The target, an antitoxin VbhA domain-containing protein: MNVHSRRPDRSPEAIEKRRKAVEQARAANIRQGYVHDPVLEAANARYVAGDITTEEFREEMLARFKRA

The starting antibody Fv: VH: EVQLVESGGGLVQPGGSLRLSCAASGFTFSSYNMNWVRQAPGKGLEWVGEIYSKVNGGTTHYAESVKGRFTISRDDSKNSLYLQMNSLKTEDTAVYYCARNELRFSSSSDSDYPMNPWGQGTTVTVSS VL: DIVMTQTPLSLSVTPGQPASISCKSSQSLLDLLETNYLNWVLQKPGQSPQRLIYEASNRFSGVPDRFSGSGSGTDFTLKISRVEAEDVGVYYCMQILSPTTFGQGTKLEIK

Modelled complex:
Amino acid sequence: MNVHSRRPDRSPEAIEKRRKAVEQARAANIRQGYVHDPVLEAANARYVAGDITTEEFREEMLARFKRA
Amino acid sequence: EVQLVESGGGLVQPGGSLRLSCAASGFTFSSYNMNWVRQAPGKGLEWVGEIYSKVNGGTTHYAESVKGRFTISRDDSKNSLYLQMNSLKTEDTAVYYCARNELRFSSSSDSDYPMNPWGQGTTVTVSS
Amino acid sequence: DIVMTQTPLSLSVTPGQPASISCKSSQSLLDLLETNYLNWVLQKPGQSPQRLIYEASNRFSGVPDRFSGSGSGTDFTLKISRVEAEDVGVYYCMQILSPTTFGQGTKLEIK
């Protein structure tokens, strides 16, 4: 058992919680000019499914949308 | 250089209607989500509603206090934002501002860093 | 709706002294990317609102560096390190995570 690297909970309840969080974030980003981005939406889907951790998701998004 | 100019304010009786306009210049209006914000005399700022750009679906969202009575629209060919106010109440008395959202994800703007995205306001007085 | 609560509602400061304004939200404004959807605006007497801070801590262009924002989640602070006469007005925090809501405003005056 790897106690330092845990995959996200894949229960229906956890998936629904992450889905709602992604929907809220997308709505906030649309208010600031977000237009559908296939790379971001694929990462959203993997995060919701529990295929990547929150930290892995954050790293991918920062690499994609680095400001300045 | 970026300008938002509100107009159409005035005196109206309770139950009446009024249409406000916001003329935009100095930026690509069609790319921006837009807002209406109001301020009653001596009070703080209150968000009224928003309209998304066409590419974001053109949908509208409203504060509960105005839902069903106010309608936001836009005409990108005229660089104009509108607020149709129906069934006006004395509580709607305020200065009305249009306000532009920032663009975080647009890569195409060559304009310098954002200017003030608020208009000067237009006054609506609802009084018997 | 996300409720934004500012304290104090009024602040009187001697020129050259610091000022601090608190803003609390009824829900976390932090997204999955650790972005805080919290802005600050200033309304000077007789003027429309103007932008100060975005994403809790970033100054808009042209905003003097004596203004700083801090905080995360539900608790946010705007600080002015040395208040000047031109800083007089009403400061609002505003959230943009959901449909926008404003704090009540903090009126800053010079003693």

The site comprised a helical stretch of the target from Ala21 to Gln32, the Gly33–Val35 loop after it, and further helical residues between Asn44 and Arg58. Binder residues are marked HC or LC for heavy or light chain and numbered sequentially along each; unmarked residues are the target's. All structures and changes in binding here were predicted, not measured. Each mutant was compared with its parent, the best design up to that point.

## Mutant 1

Upon LC Tyr37Ser, the complex was predicted to form less readily, and the parent was kept. Neither design could be placed reliably on the target, so no contacts explained the cost of removing this CDR-L1 ring.

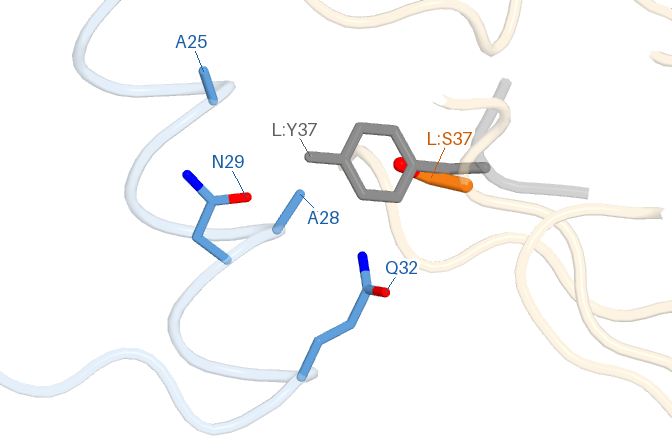
LC Tyr37Ser near Ala25, Ala28, Asn29 and Gln32, with the old side chain gray, the new one orange and target residues blue. Here and below, any dashes link polar atoms that lie close in one sampled model; the discussion ignores those that don't recur across predictions.

## Mutant 2

Modelling HC Tyr52Leu/LC Tyr37Phe/LC Ile96Leu gave essentially unaltered binding, and the parent stayed. Unlike the parent, this mutant had a definable interface. LC Phe37 rested against Ala28, HC Leu52 in CDR-H2 grazed Ile30, and LC Leu96 in CDR-L3 just reached Ala28, Arg31 and Gln32.

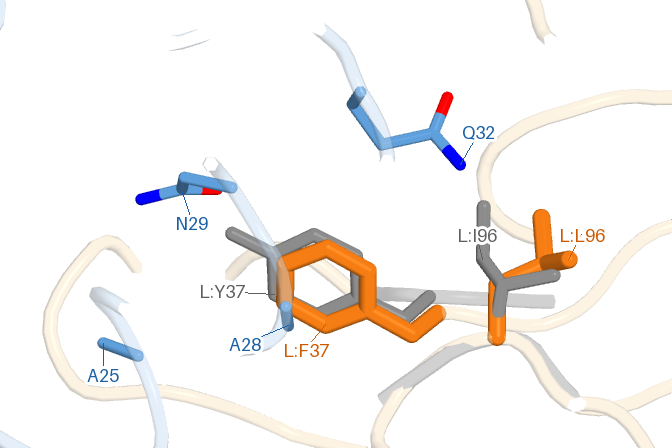
LC Tyr37Phe/LC Ile96Leu beside Ala25, Ala28, Asn29 and Gln32.

## Mutant 3

For HC Tyr52Met/LC Ser98Glu, predicted affinity stayed about level. The flexible methionine lay against Ile30 and Arg31, and the CDR-L3 glutamate hydrogen-bonded to Gln24. These plausible contacts brought no evident advantage, and neither replacement was retained.

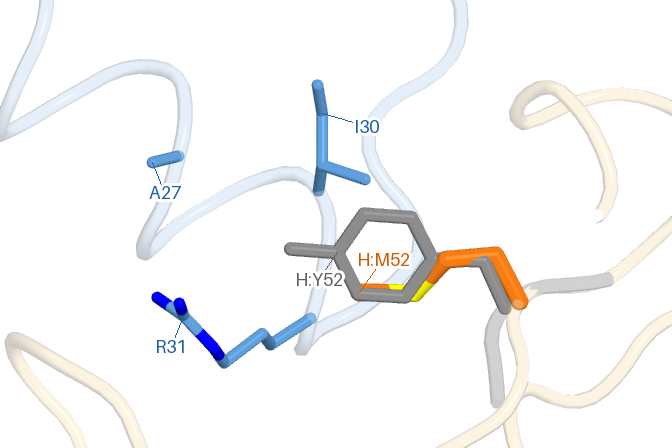
HC Tyr52Met with Ala27, Ile30 and Arg31.

## Mutant 4

The computed change in binding for HC Asn33Ala/HC Phe105His was negligible, and the parent remained. The pair shortened a CDR-H1 side chain and made a CDR-H3 ring more polar, but there was no trustworthy pose to interpret before or after.

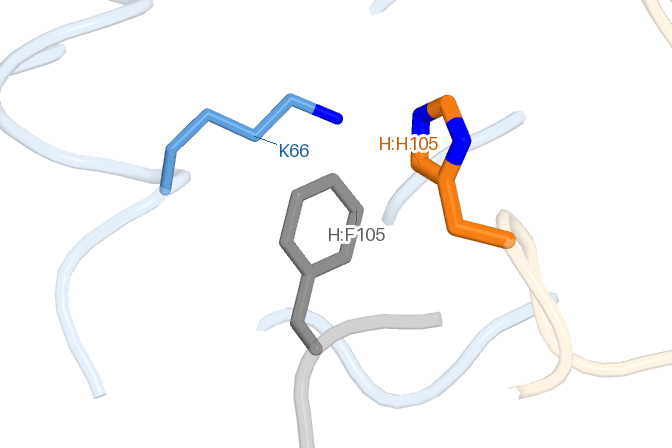
HC Phe105His near Lys66, with the old binder superimposed on the new pose.

## Mutant 5

After HC Tyr52Leu/LC Ser98Gln/LC Pro99Leu, the Fv was expected to bind much as before. All three residues made only glancing contacts: HC Leu52 with Ile30, LC Gln98 with Gln24 and Arg31, and LC Leu99 with Arg31. The set was not kept.

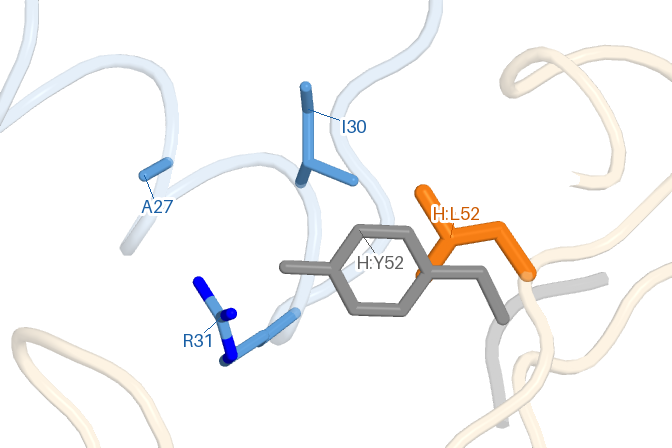
HC Tyr52Leu beside Ala27, Ile30 and Arg31.

## Mutant 6

Upon HC Asn33Ser, the complex was predicted to form more readily, and this mutant became the parent. An uncertain pose gave way to a defined one, with the serine against Arg31. A small polar side chain may have fitted there better than asparagine. Smallness alone was perhaps insufficient, since alanine had not helped, although it had come with a second replacement.

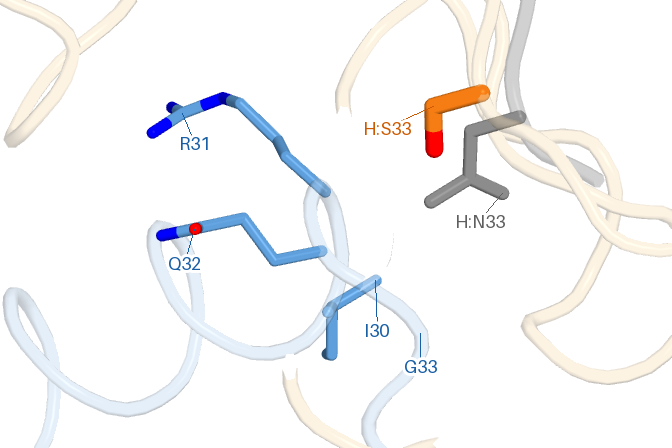
HC Asn33Ser with Ile30, Arg31, Gln32 and Gly33.

## Mutant 7

Modelling HC Glu50Asp/HC Ser107Phe/LC Leu97Asn gave severely impaired binding, and the mutant, which had no reliable pose, was dropped. In the parent, HC Glu50 of CDR-H2 formed a salt bridge with Arg31, while LC Leu97 lay against Gln24 and hydrogen-bonded to Arg31 through its own backbone. HC Ser107 had no persistent contact. Aspartate kept the charge but may have been too short for the bridge; its effect was not isolated.

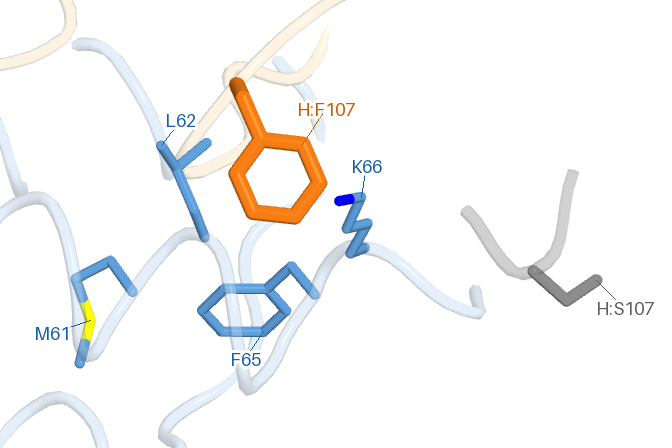
HC Ser107Phe overlaid on the parent's pose, near Met61, Leu62, Phe65 and Lys66.

## Mutant 8

For LC Ser98Gln, predicted affinity stayed roughly level, and serine was retained. Its backbone hydrogen bond to Arg31 gave way to marginal contacts with Gln24 and Arg31, and HC Arg104 lost a hydrogen bond to Asn29. Apparently neither bond was decisive here.

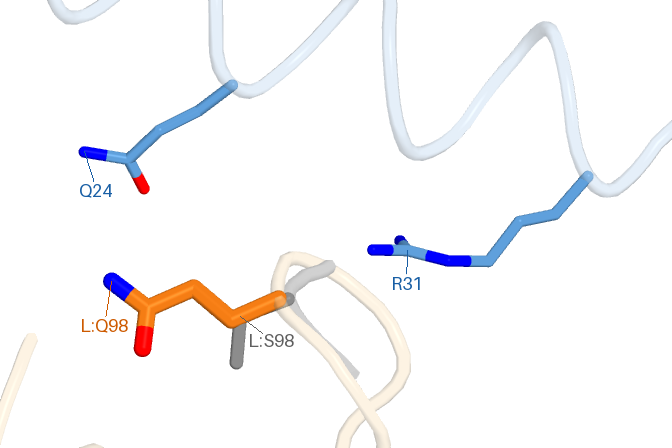
LC Ser98Gln with Gln24 and Arg31.

## Mutant 9

The computed change for HC Asn56Leu/HC Leu103Thr was a large decrease in binding; the pose became uncertain and the parent stayed. HC Asn56 in CDR-H2 had leaned on Ile30 and hydrogen-bonded to the Tyr34 backbone, whereas HC Leu103 had only brushed Gln32 and Gly33. A leucine side chain cannot make that bond, so the first replacement seemed the likelier cause.

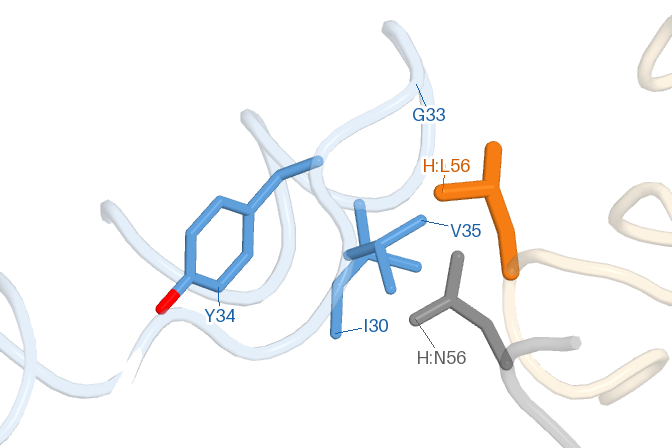
HC Asn56Leu overlaid on the parent's pose, with Ile30, Gly33, Tyr34 and Val35.

## Mutant 10

After HC Glu102Asn/HC Arg104Lys/LC Glu34Arg, the Fv was expected to bind more tightly, and all three were carried forward. The contacts did not explain why. HC position 102 still skimmed Arg31 and Gln32. HC Lys104 kept the arginine's packing and backbone-to-backbone bond with Gln32 but lacked its bond to Asn29. In CDR-L1, a glutamate lying against Arg58 became a positive charge near it, ordinarily an unfavorable exchange.

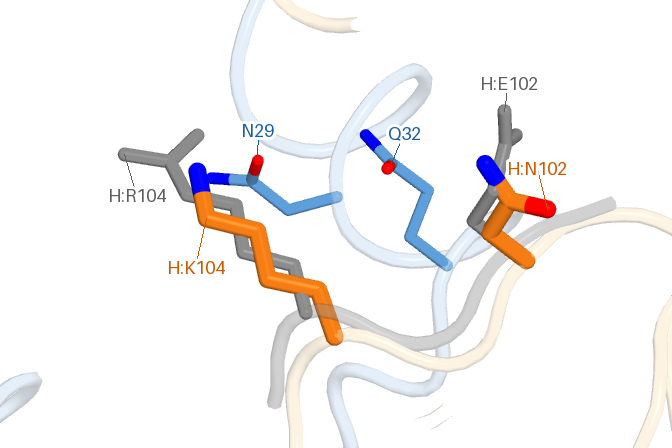
HC Glu102Asn/HC Arg104Lys beside Asn29 and Gln32.

## Mutant 11

Upon HC Glu50Trp/HC Phe105His/LC Arg34Trp, the complex was predicted to form far less readily, with no dependable pose, and the parent was kept. Bulky, neutral tryptophan could not replace the salt bridge to Arg31, and histidine altered a ring that had nestled among Asn29, Gln32, Gly33, Tyr34 and Phe65. Either might have outweighed any relief from removing the positive charge near Arg58.

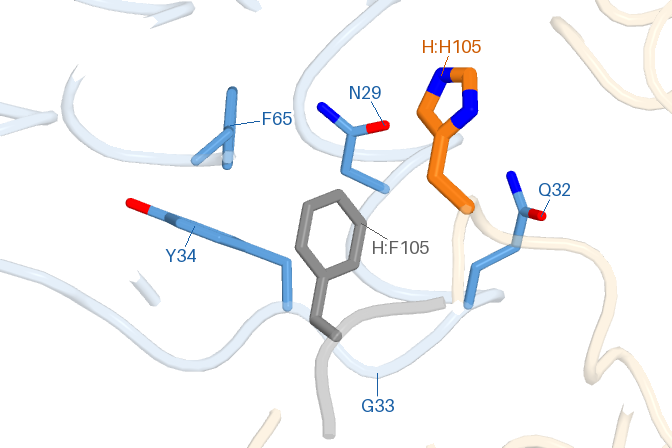
HC Phe105His overlaid on the parent's pose, among Asn29, Gln32, Gly33, Tyr34 and Phe65.

## Mutant 12

Modelling HC Tyr52Leu/LC Leu30Gln gave improved binding, making this the parent. Leucine contacted Ile30 as tyrosine had, LC position 30 had no lasting target contact in either form, and LC Pro99 newly settled against Arg31. The benefit may therefore have been indirect. Neither replacement could be credited alone, particularly as HC Tyr52Leu had appeared in two earlier neutral combinations.

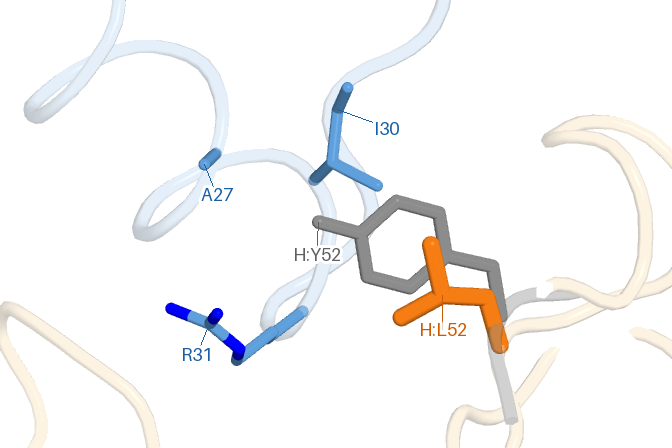
HC Tyr52Leu with Ala27, Ile30 and Arg31.

## Mutant 13

For HC Phe105Ile, predicted affinity fell sharply, and phenylalanine stayed. Isoleucine maintained neither the packing with Asn29, Gln32, Gly33, Tyr34 and Phe65 nor the backbone bond with Gln32. LC Leu33 shifted from Phe65 to Phe57, and new Arg31 contacts from HC Ser33 and HC Leu52 did not compensate. This single replacement suggested that hydrophobicity was not enough: the end of the helix seemed to suit a broad, flat ring better than a branched chain.

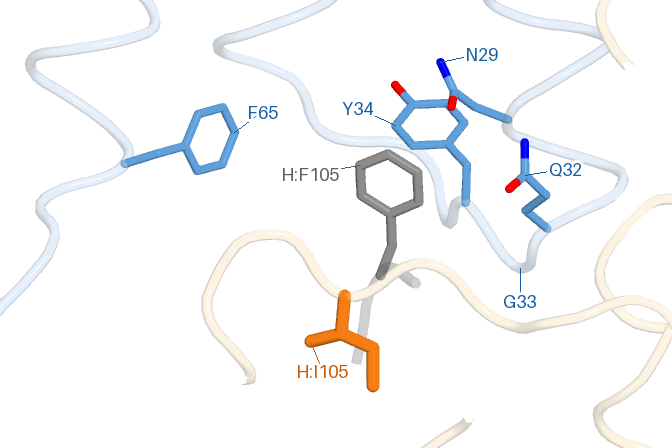
HC Phe105Ile with Asn29, Gln32, Gly33, Tyr34 and Phe65.

## Mutant 14

The computed change for LC Leu32Tyr/LC Ile96Leu/LC Thr100Pro was an increase in binding, and all three were adopted. LC Leu32 in CDR-L1 had contacted Tyr47 and Phe57. Tyrosine kept both, reached Ala21, Val22 and Ala25, and hydrogen-bonded to Asn44 and, through its backbone, to Thr54. LC position 96 remained peripheral and LC position 100 made no stable contact. A larger ring with a polar tip, spanning these helices, was thus the likeliest source of the gain, though it was not tested alone.

The heavy chain also adjusted. HC Ser33 gained a bond to the Arg31 backbone and HC Lys104 one to Asn29, while HC Leu52 moved from Ile30 to Arg31 and HC Phe105 let go of Gln32.

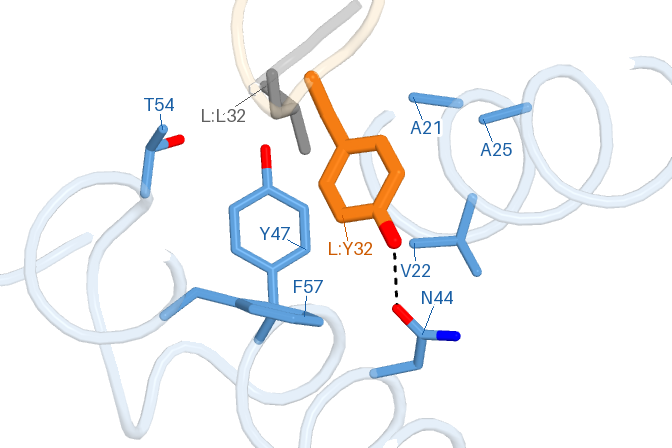
LC Leu32Tyr among Ala21, Val22, Ala25, Asn44, Tyr47, Thr54 and Phe57.

## Mutant 15

After HC Asn101Ala/HC Lys104Gly, the Fv was expected to bind much more loosely, and the pair was discarded. Alanine rested on Gln32 but lacked the asparagine's hydrogen bond to the Arg31 backbone. Glycine gave up the lysine's bonds to Asn29 and Gln32 and scarcely reached the latter. Despite gains by HC Ser33 and LC Leu96, HC Phe105 left Gly33 and Tyr34, and LC Tyr37 lost its packing with Asn29. Trimming both side chains may have loosened CDR-H3 as a whole.

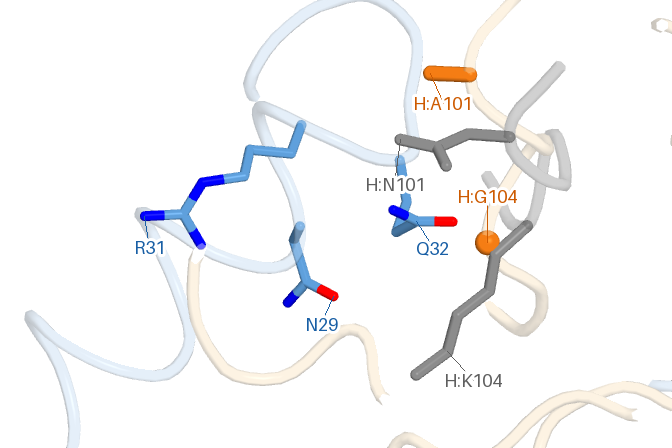
HC Asn101Ala/HC Lys104Gly beside Asn29, Arg31 and Gln32.

## Mutant 16

Upon HC Ser33Ile/LC Tyr37Thr, the complex was predicted to form far less readily; no convincing pose emerged and the parent stayed. The serine had hydrogen-bonded to the Arg31 backbone, and the tyrosine had covered Ala28 and Asn29 while bonding to the latter. Isoleucine may have crowded the first site, and threonine may have fallen short of the second, but the effects were inseparable.

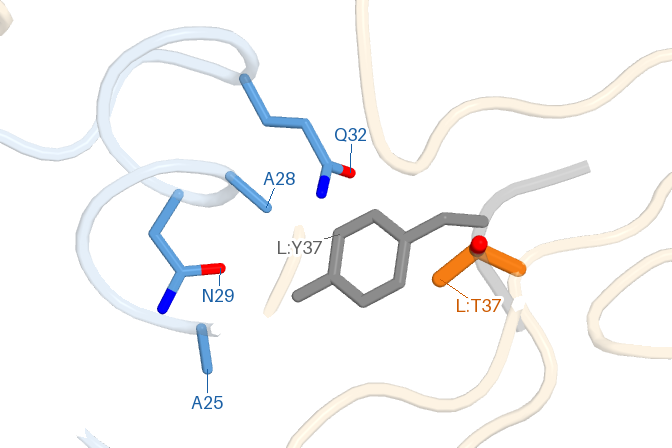
LC Tyr37Thr with Ala25, Ala28, Asn29 and Gln32.

## Mutant 17

Modelling LC Tyr37Trp gave practically unaltered binding, and tyrosine was kept. Tryptophan still covered Ala28 and Asn29 and extended to Gln32, but the hydrogen bond to Asn29 disappeared, as did that from HC Ser33 to Arg31. Together with the earlier serine, threonine and phenylalanine mutants, this suggested that the ring mattered more here than the hydroxyl.

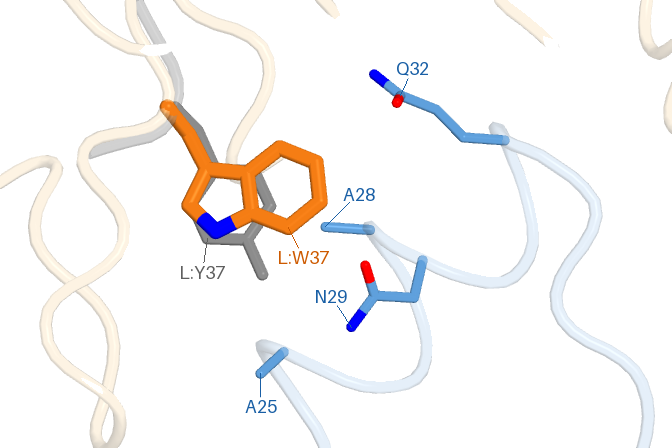
LC Tyr37Trp with Ala25, Ala28, Asn29 and Gln32.

## The resulting design

The best design was mutant 14, with a confidently modelled interface and far better predicted binding than the start. It carried HC Asn33Ser/Tyr52Leu/Glu102Asn/Arg104Lys and LC Leu30Gln/Leu32Tyr/Glu34Arg/Ile96Leu/Thr100Pro.

Its sequence: VH: EVQLVESGGGLVQPGGSLRLSCAASGFTFSSYSMNWVRQAPGKGLEWVGEILSKVNGGTTHYAESVKGRFTISRDDSKNSLYLQMNSLKTEDTAVYYCARNNLKFSSSSDSDYPMNPWGQGTTVTVSS VL: DIVMTQTPLSLSVTPGQPASISCKSSQSLQDYLRTNYLNWVLQKPGQSPQRLIYEASNRFSGVPDRFSGSGSGTDFTLKISRVEAEDVGVYYCMQLLSPPTFGQGTKLEIK

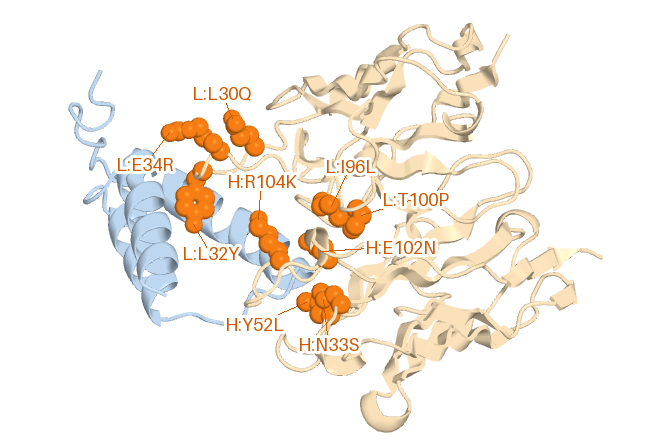
The whole final complex, with the target pale blue, the binder pale orange and side chains that differ from the start as orange spheres.

## What the target wanted

The predictions favored a binder that surrounded Arg31, with a glutamate at HC position 50 to pair with its charge, small polar HC Ser33 and HC Asn101 to bond to its backbone, and HC Leu52 and LC Pro99 alongside. Nearby, they favored hydrogen-bonding side chains: HC Asn56 for the Tyr34 backbone and the long HC Lys104 for Asn29 and Gln32.

Aromatic rings carried much of the remaining interface: HC Phe105 where the helix met the Gly33–Tyr34 loop, tyrosine or tryptophan at LC position 37 over Ala28 and Asn29, and LC Tyr32 reaching from Ala21 to Phe57.

The clearest things to avoid were isoleucine at HC position 105 and serine at LC position 37, each of which removed a ring. Less directly, since the replacements came in combinations, the predictions also disfavored shortening or neutralizing HC Glu50, putting hydrophobic bulk at HC positions 33 or 56, and stripping the side chains from HC positions 101 and 104.